# Mutations in a nanobody against a DUF2249 domain-containing protein

The target was a bacterial DUF2249 domain-containing protein.

Target sequence: MSSNPNASNNEPTPVDLRPLAPPQRHATVFAALDALETGGTFVLINDHAPLPLLRRIEETWPDAFRIEFLRDGPEVWQVAIERTA

Starting nanobody, numbered sequentially along the chain: QVQLVESGGGVVQPGRSLRLSCAASGFTFSVYDMGWYRQAPGKQRELVASISSLSGRTNYADSVKGRFTISRDNSKNTMYLQMNSLKPEDTAVYYCAKLGGPLHGGPDYWGQGTQVTVSS

In silico complex, binder last:
């Protein structure tokens, strides 16, 4: 991961899920990913590693995404979800 | 700081077994995909097996399918590679790798490696 927070030309603005209740977090992320074009990236901010949500993404769109942690806690998680197919 | 320490390598005759271990620290082990890679002299490092943090789903290089089994124990921050029916072409340095996330991320950090030599 680059150590420069402003280095990327194409970084999407992260969407902060922390103010949302869990069903709204799920709905927000799923709507964004459904609209995402191949090669596009959605970035979220959460207060924990959202493994149940990420598992549901893989179940819904098998092999369509790459998921990496840009920030991995302990207080703040930043997750990059790139559509690859 | 991320630390990955491999163990279990050695010199064995063809047809024998070895079990590699990778002790991990410095990151939340349970949320990252993990992989075993190997590098033979003069060749590029290649993926041998990976294991998903999300589902426990495994992936193997064609050359090791049916002979090698990757597993993980999140309570011990440890990943394993059971290598059965070893062949001379399995001779390589085996590296533990932390991948960049919980799905299809590339290798982020590497261990120092453990030598596996299969010879008569």
């Amino acid at each position: 991961m680059s150590s420069n927070p402003n280095a990327s030309n194409n970084e999407p603005t992260p969407v902060d899920l922390r103010p949302l209740a869990p069903p709204q977090r799920h709905a927000t992320v799923f709507a964004a990913l459904d609209a995402l074009e191949t090669g596009g990236t959605f970035v979220l901010i959460n207060d924990h590693a959202p493994l149940p949500l990420l598992r549901r993404i893989e179940e819904t769109w098998p092999d369509a995404f790459r998921i990496e942690f840009l920030r991995d806690g302990p207080e703040v998680w930043q997750v990059a979800i790139e559509r690859t197919a | 700081q991320v630390q990955l320490v491999e163990s279990g390598g050695g010199v064995v005759q063809p047809g024998r077994s070895l079990r590699l271990s990778c002790a991990a620290s410095g990151f939340t082990f349970s949320v990252y995909d993990m992989g075993w890679y190997r590098q033979a002299p003069g060749k590029q490092r290649e993926l041998v097996a990976s294991i998903s943090s999300l589902s426990g789903r495994t992936n193997y290089a064609d050359s090791v399918k049916g002979r090698f089994t990757i597993s993980r124990d999140n309570s011990k921050n440890t990943m394993y590679l059971q290598m059965n029916s070893l062949k001379p072409e399995d001779t390589a340095v085996y590296y533990c790798a932390k991948l960049g996330g919980p799905l299809h991320g590339g290798p982020d950090y590497w261990g120092q490696g453990t030598q596996v030599t299969v010879s008569s």

All structures described here, and all gains, losses and neutral effects on binding, were computed rather than measured.

## V31T/L103W

After V31T/L103W, the binder likely bound far more loosely than its parent, the best design so far, which here was the starting nanobody. In the parent, V31 of CDR1 lay against target L51, F69 and W77. L103 of CDR3 touched target E58 and I67 and shared a backbone hydrogen bond with I67.

The mutant could not be placed reliably on the target. Threonine may have brought an unwelcome hydroxyl into a hydrophobic patch, or tryptophan may have been too large, but their effects could not be separated. Neither was kept.

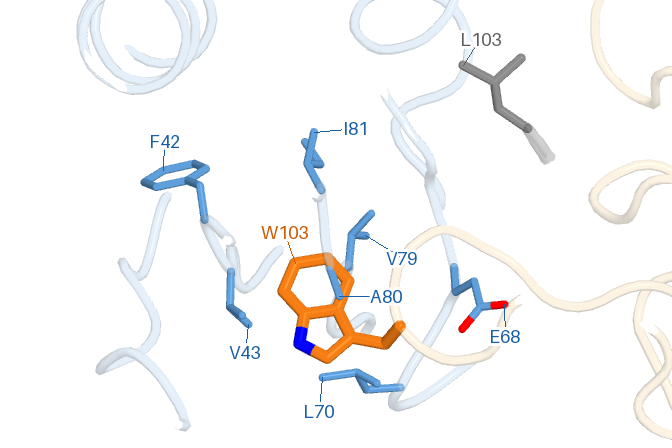
L103W laid onto the parent's pose, with the old side chain gray, the new one orange and target residues, including E68, L70 and V79, blue. Each close-up shows one of several predicted models, with close polar atoms joined by dashes; the description keeps to bonds found in a majority of the models.

## P102H

Given P102H, the binder was predicted to bind the target far worse, and proline was retained. P102 in CDR3 had rested on I67 and F69, hydrophobic residues of a target strand. Proline offers a compact nonpolar ring and restrains the backbone, whereas histidine is larger, more polar and less restrictive. Either the fit or the loop's shape could have suffered, although no dependable complex emerged to show which.

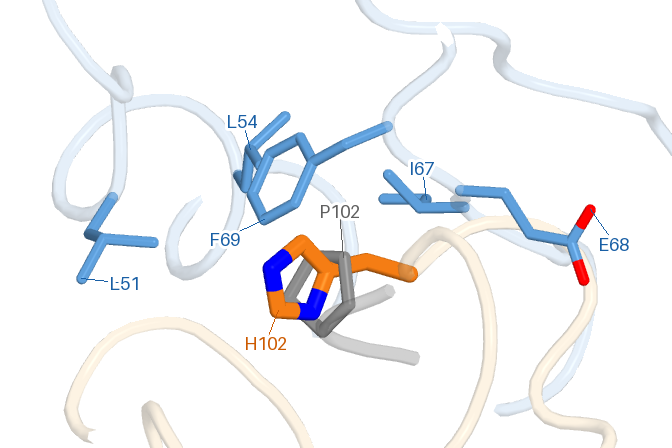
P102H on the parent's pose, near target I67, E68 and F69.

## L54G

The binder with L54G was expected to bind much less avidly than the parent. The binder's L54, in CDR2, had packed against L51 and L54 of a target helix, with a backbone hydrogen bond to target R55. The mutant's binding geometry was uncertain, but glycine has no side chain to cover those leucines and may also have loosened the loop. Leucine stayed.

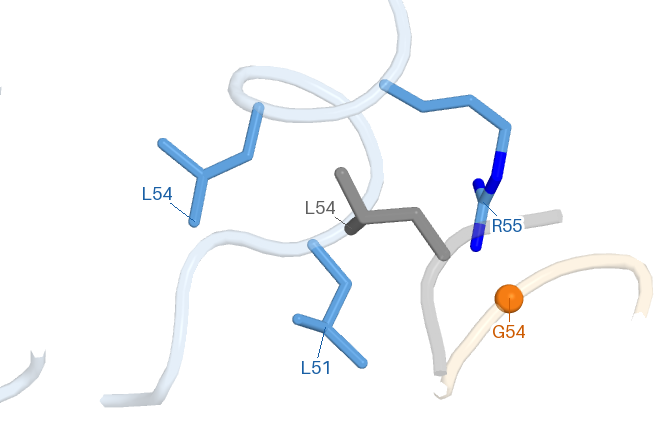
Binder mutation L54G on the parent's pose, with target L51, L54 and R55.

## H104S

Where H104S was made, predicted affinity fell steeply, and the mutation was dropped. H104 in CDR3 had lain against target R66 and formed a backbone hydrogen bond to it. Serine could in principle make the same backbone bond, so the loss suggested that the side chain mattered too, perhaps through its contact with the arginine. Serine's own contacts could not be established.

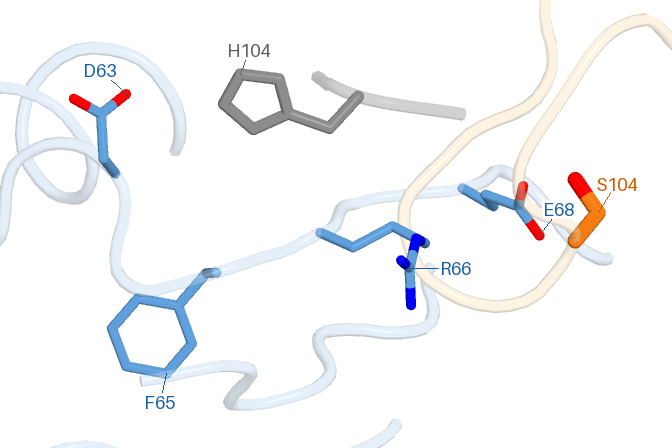
H104S on the parent's pose, beside target D63, F65, R66 and E68.

## Y32V

With Y32V, the binder was expected to bind far less tightly, so tyrosine was kept. Y32 in CDR1 had done double duty, packing against target F69 and hydrogen bonding to target D72. Valine is hydrophobic but has neither the reach of the aromatic ring nor a hydroxyl. It probably served both partners poorly, though the mutant gave no trustworthy bound structure.

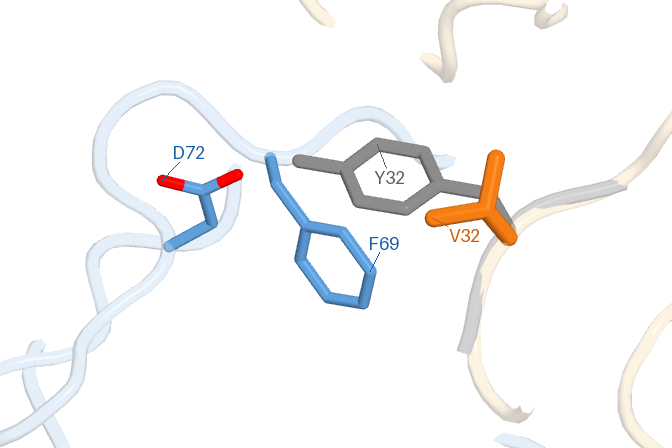
Y32V on the parent's pose, with target F69 and D72.

## G101N/P102F

The calculations estimated that G101N/P102F greatly diminished binding, and they settled on no clear complex. In the parent, G101 only grazed target I67, E68 and F69, while P102 sat against I67 and F69.

Phenylalanine, like histidine earlier, put a bulky ring in place of proline, so hydrophobicity alone may not have been enough. Asparagine could equally have disturbed a turn that needed glycine. Neither could be blamed alone, and both were discarded.

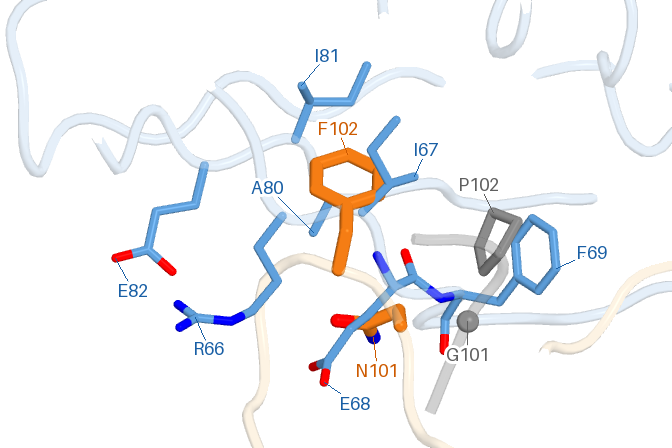
G101N/P102F on the parent's pose, with target residues including R66, I67, E68 and F69.

## H104A

After H104A, the binder likely bound much more loosely, and the parent was unchanged. Alanine left only a methyl group where histidine had leaned on target R66, and the mutant had no well-defined position on the target. Small residues, both polar and nonpolar, had now fared badly here, which pointed to lost side-chain reach as a common cause.

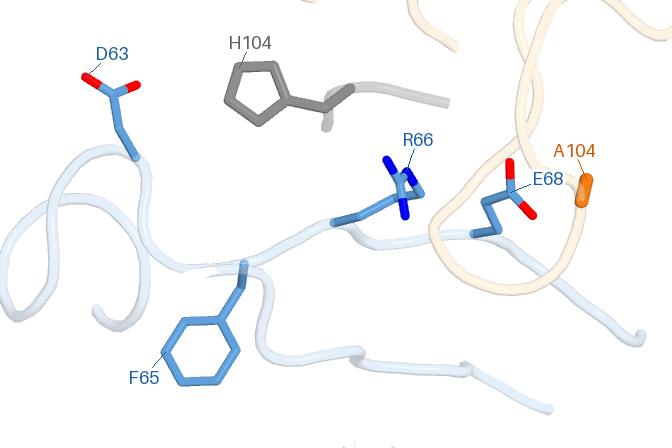
H104A on the parent's pose, near target D63, F65, R66 and E68.

## V31I

Given V31I, the binder was predicted to bind the target better, and this mutant became the parent. I31 contacted target L51, F69 and W77, just as valine had, so no new partner explained the gain. Isoleucine keeps valine's branching near the backbone and adds a carbon, which plausibly filled the space against this hydrophobic patch more completely.

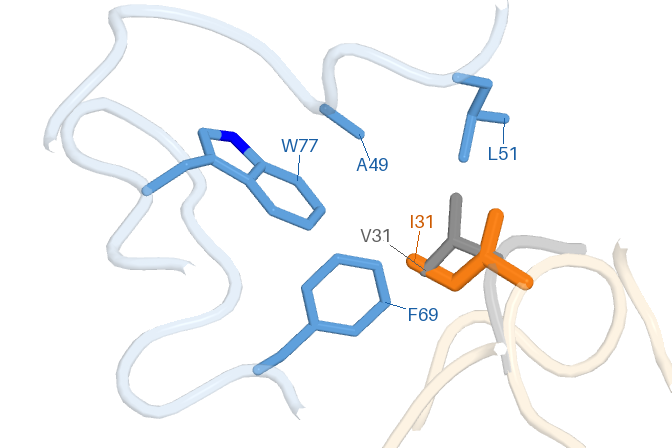
V31I with target A49, L51, F69 and W77.

## Y32M/G106E

The binder with Y32M/G106E was expected to bind far less avidly than the parent carrying I31, and the pair was set aside. Y32 had engaged target F69 and D72, and G106 in CDR3 had made a backbone hydrogen bond to target E68. No reliable contacts could be assigned to the replacements.

Methionine lacks tyrosine's ring and hydroxyl, and the Y32V result made it a reasonable suspect. This mutant could not, however, reveal the separate effect of G106E.

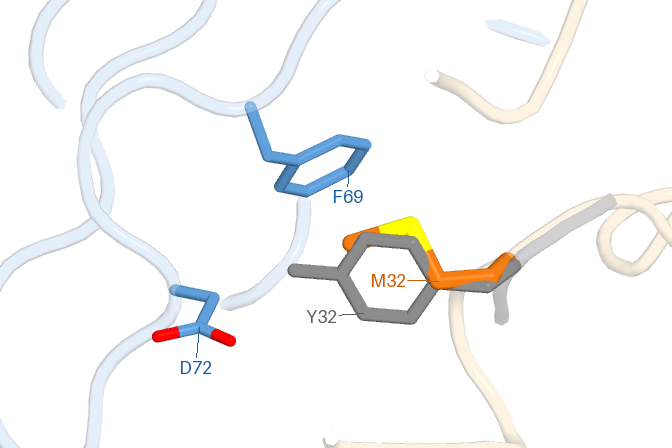
Y32M with target F69 and D72.

## H104W

Where H104W was made, computed affinity dropped sharply, and histidine remained. Tryptophan might have seemed able to extend histidine's contact with target R66, yet no convincing bound arrangement was found. Together with serine and alanine, it suggested that size alone was insufficient: the broad, rigid ring system may have been the wrong shape for this polar site.

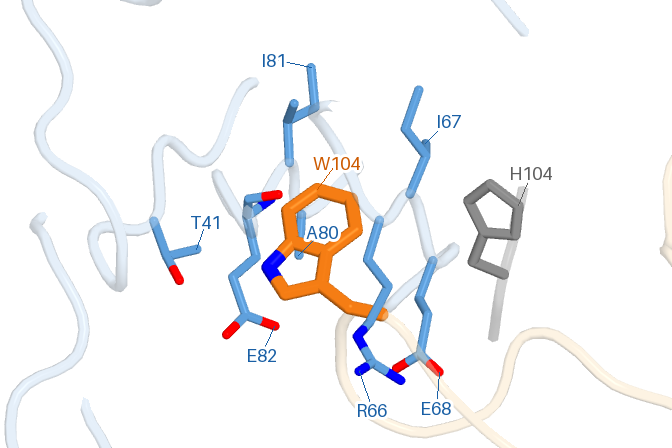
H104W on the parent's pose, with target residues including R66, E68 and E82.

## G100D

With G100D, the binder was expected to bind more tightly, and the mutation joined V31I in the parent. G100 in CDR3 had shared a backbone hydrogen bond with target F69. Aspartate preserved that bond, added a salt bridge to target R66 and packed against target E68. Elsewhere, binder H104 gained a hydrogen bond to target D63, while binder G106 lost its backbone bond to E68.

The new carboxylate lay close to the like charge of E68. Attraction to R66 and the added contacts apparently outweighed that repulsion.

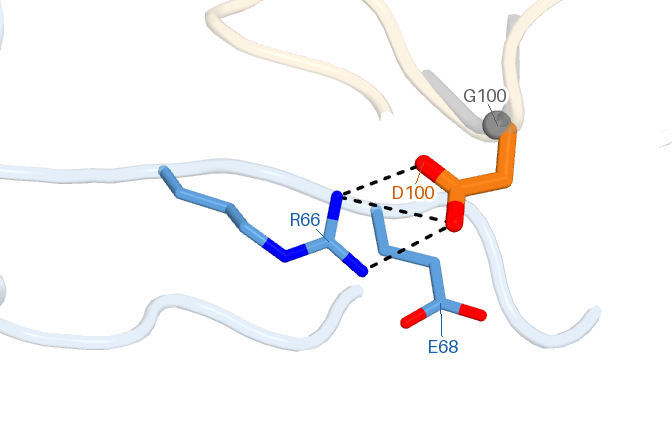
G100D with target R66 and E68.

## H104R/G106E

The calculations estimated that H104R/G106E boosted binding, and both mutations were carried forward. H104 had hydrogen bonded to target D63 and R66. R104 instead formed salt bridges with target E58 and D63, lay against D63 and R66, and hydrogen bonded to the backbone of F65. Where G106 had scarcely reached target R66, E106 packed against it and formed a salt bridge.

Each new side chain thus met an opposite charge, although their shares of the gain were unknown. E106 was evidently tolerated in this setting, which strengthened the earlier suspicion of Y32M.

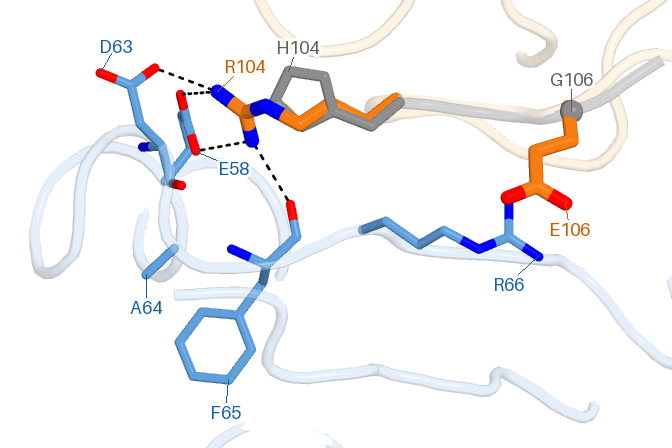
H104R/G106E with target E58, D63, F65 and R66.

## R57G

After R57G, the binder likely bound about as before, and the parent kept its arginine. R57 in CDR2 had formed salt bridges with target E58 and D63, whereas glycine made no persistent contact. The lost contacts did not account for the neutral result. Binder R104 engaged the same acidic residues and may have made R57 dispensable. Salt bridges can also contribute little overall, because charged groups must shed water to pair.

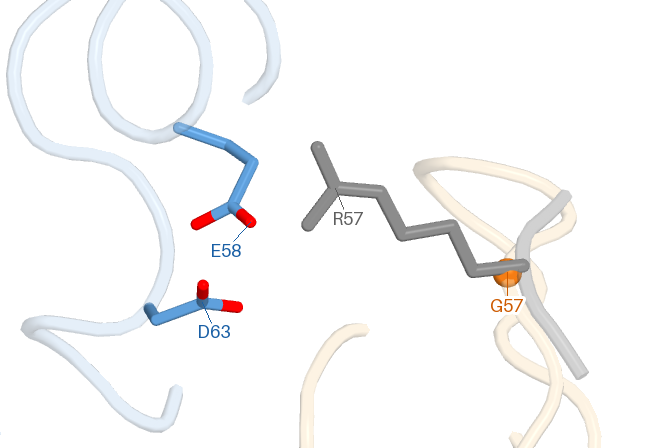
R57G with target E58 and D63.

## D100G

Given D100G, the binder was predicted to bind the target worse, so aspartate was retained. This reversion preserved the backbone bond with target F69 but removed the aspartate's salt bridge to R66 and its packing against E68. Binder E106 gained a backbone hydrogen bond to target E68 and ceased to pack against R66. The aspartate therefore seemed useful even with E106 present.

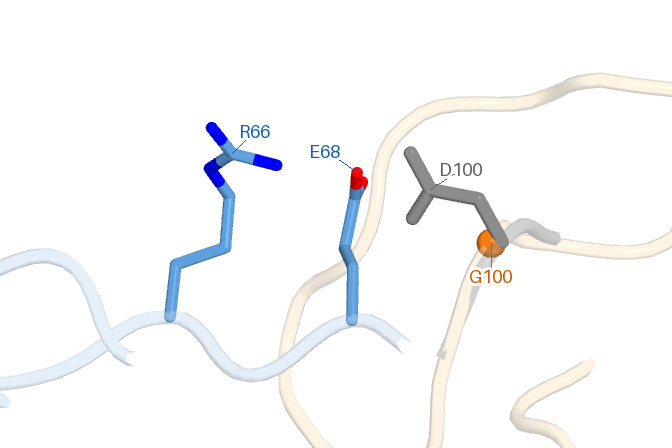
D100G with target R66 and E68.

## R104K

The binder with R104K was expected to bind about as avidly as the parent, which stayed unchanged. Lysine kept the salt bridge to target D63 and the packing against D63 and R66. It lost arginine's links to E58 and F65, but made hydrogen bonds to the D63 backbone and to target T84, as well as a backbone bond to R66. A long, flexible, positive side chain appeared to matter more than the exact bonding pattern.

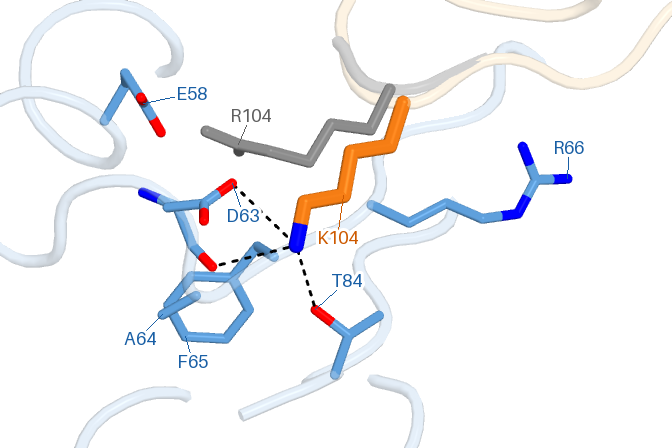
R104K with target E58, D63, F65, R66 and T84.

## L54N

Where L54N was made, modelled affinity fell a long way, and leucine was again kept. In this parent, binder L54 rested against target L54 and R55. Asparagine is close to leucine in size, but its polar amide is costly to bury. Although the mutant's placement was unresolved, this result and L54G together suggested that the target helix needed a nonpolar partner.

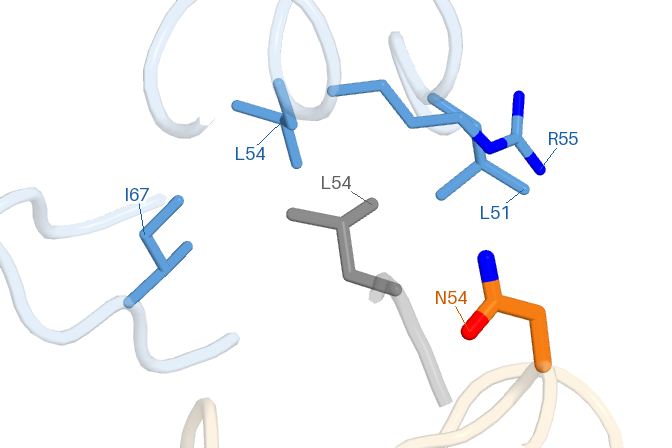
Binder mutation L54N on the parent's pose, with target L51, L54, R55 and I67.

## D100S/E106T

With D100S/E106T, the binder was expected to bind less tightly, and neither mutation was adopted. S100 kept the backbone bond with target F69 and the packing against E68, and replaced the like-charge encounter with a hydrogen bond to E68. T106 only brushed target R66 and E68. The salt bridges to R66 were gone, and relief of repulsion apparently did not compensate, though the cost could not be divided between the positions.

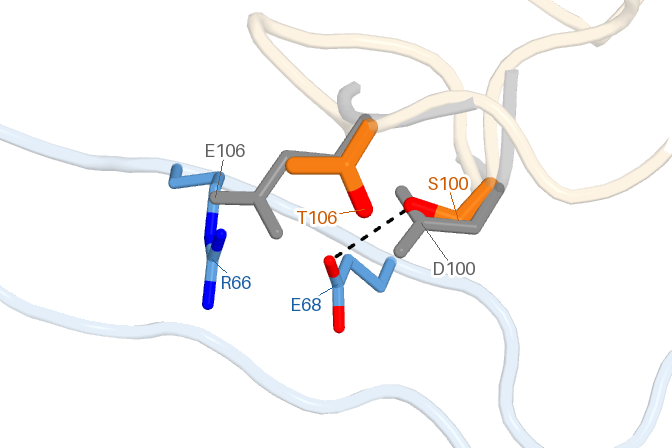
D100S/E106T with target R66 and E68.

## G105V

The calculations estimated that G105V severely diminished binding, and glycine stayed. G105 had made only glancing contact with target R66, and the mutant yielded no credible complex, so direct contacts did not explain the loss. Glycine can adopt backbone angles that are unfavorable for valine, and CDR3 may have needed that freedom to position R104 and E106.

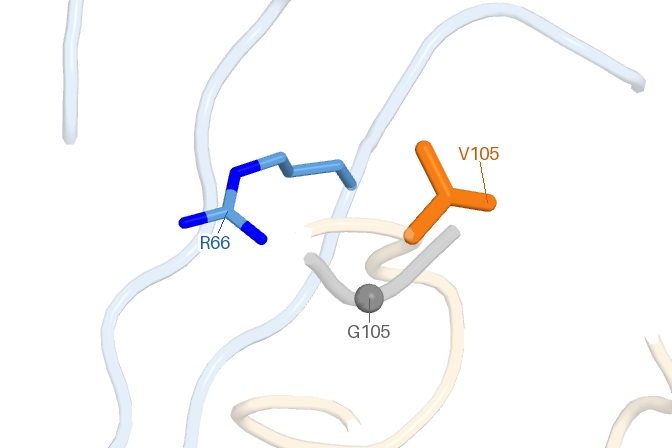
G105V on the parent's pose, beside target R66.

## The resulting design and the target's preferences

The best design in the series carried V31I/G100D/H104R/G106E and was predicted to bind far better than the starting nanobody.

Final sequence: QVQLVESGGGVVQPGRSLRLSCAASGFTFSIYDMGWYRQAPGKQRELVASISSLSGRTNYADSVKGRFTISRDNSKNTMYLQMNSLKPEDTAVYYCAKLDGPLRGEPDYWGQGTQVTVSS

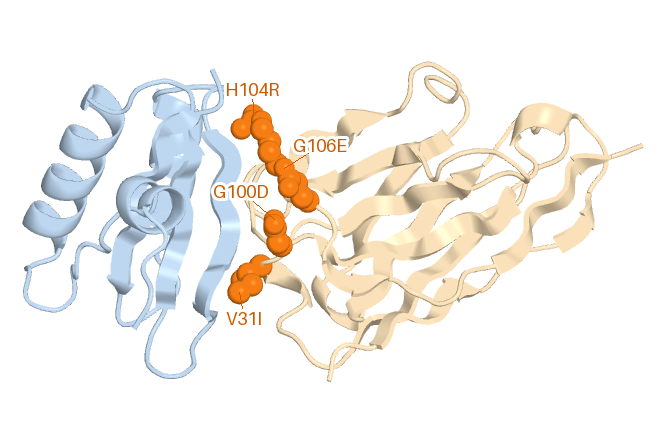
The whole final complex, with the target pale blue, the binder pale orange and side chains that differ from the start as orange spheres.

In CDR1 and CDR2, the predictions favored close hydrophobic packing: isoleucine at binder position 31 against target F69 and W77, tyrosine at 32 to reach both F69 and D72, and leucine at 54 against the target helix. In CDR3, P102 and L103 covered target I67, while the backbone at positions 100 and 103 bonded to the target strand at F69 and I67. L103 and G101 were never mutated alone, so their individual requirements remained less certain.

Around this core, the predictions favored complementary charges. Arginine or lysine at binder position 104 suited the acidic region around target D63. Aspartate at 100 and glutamate at 106 suited target R66, with the more direct evidence for aspartate. Binder R57 appeared optional in a design carrying R104.

The predictions argued against shrinking the binder's L54 or making it polar, giving up the tyrosine at 32, replacing P102 with a bulky ring, placing a small residue or tryptophan at 104, and removing the negative charges facing target R66. They also favored leaving glycine at 105, where a residue that hardly met the target may still have set the shape of the binding loop.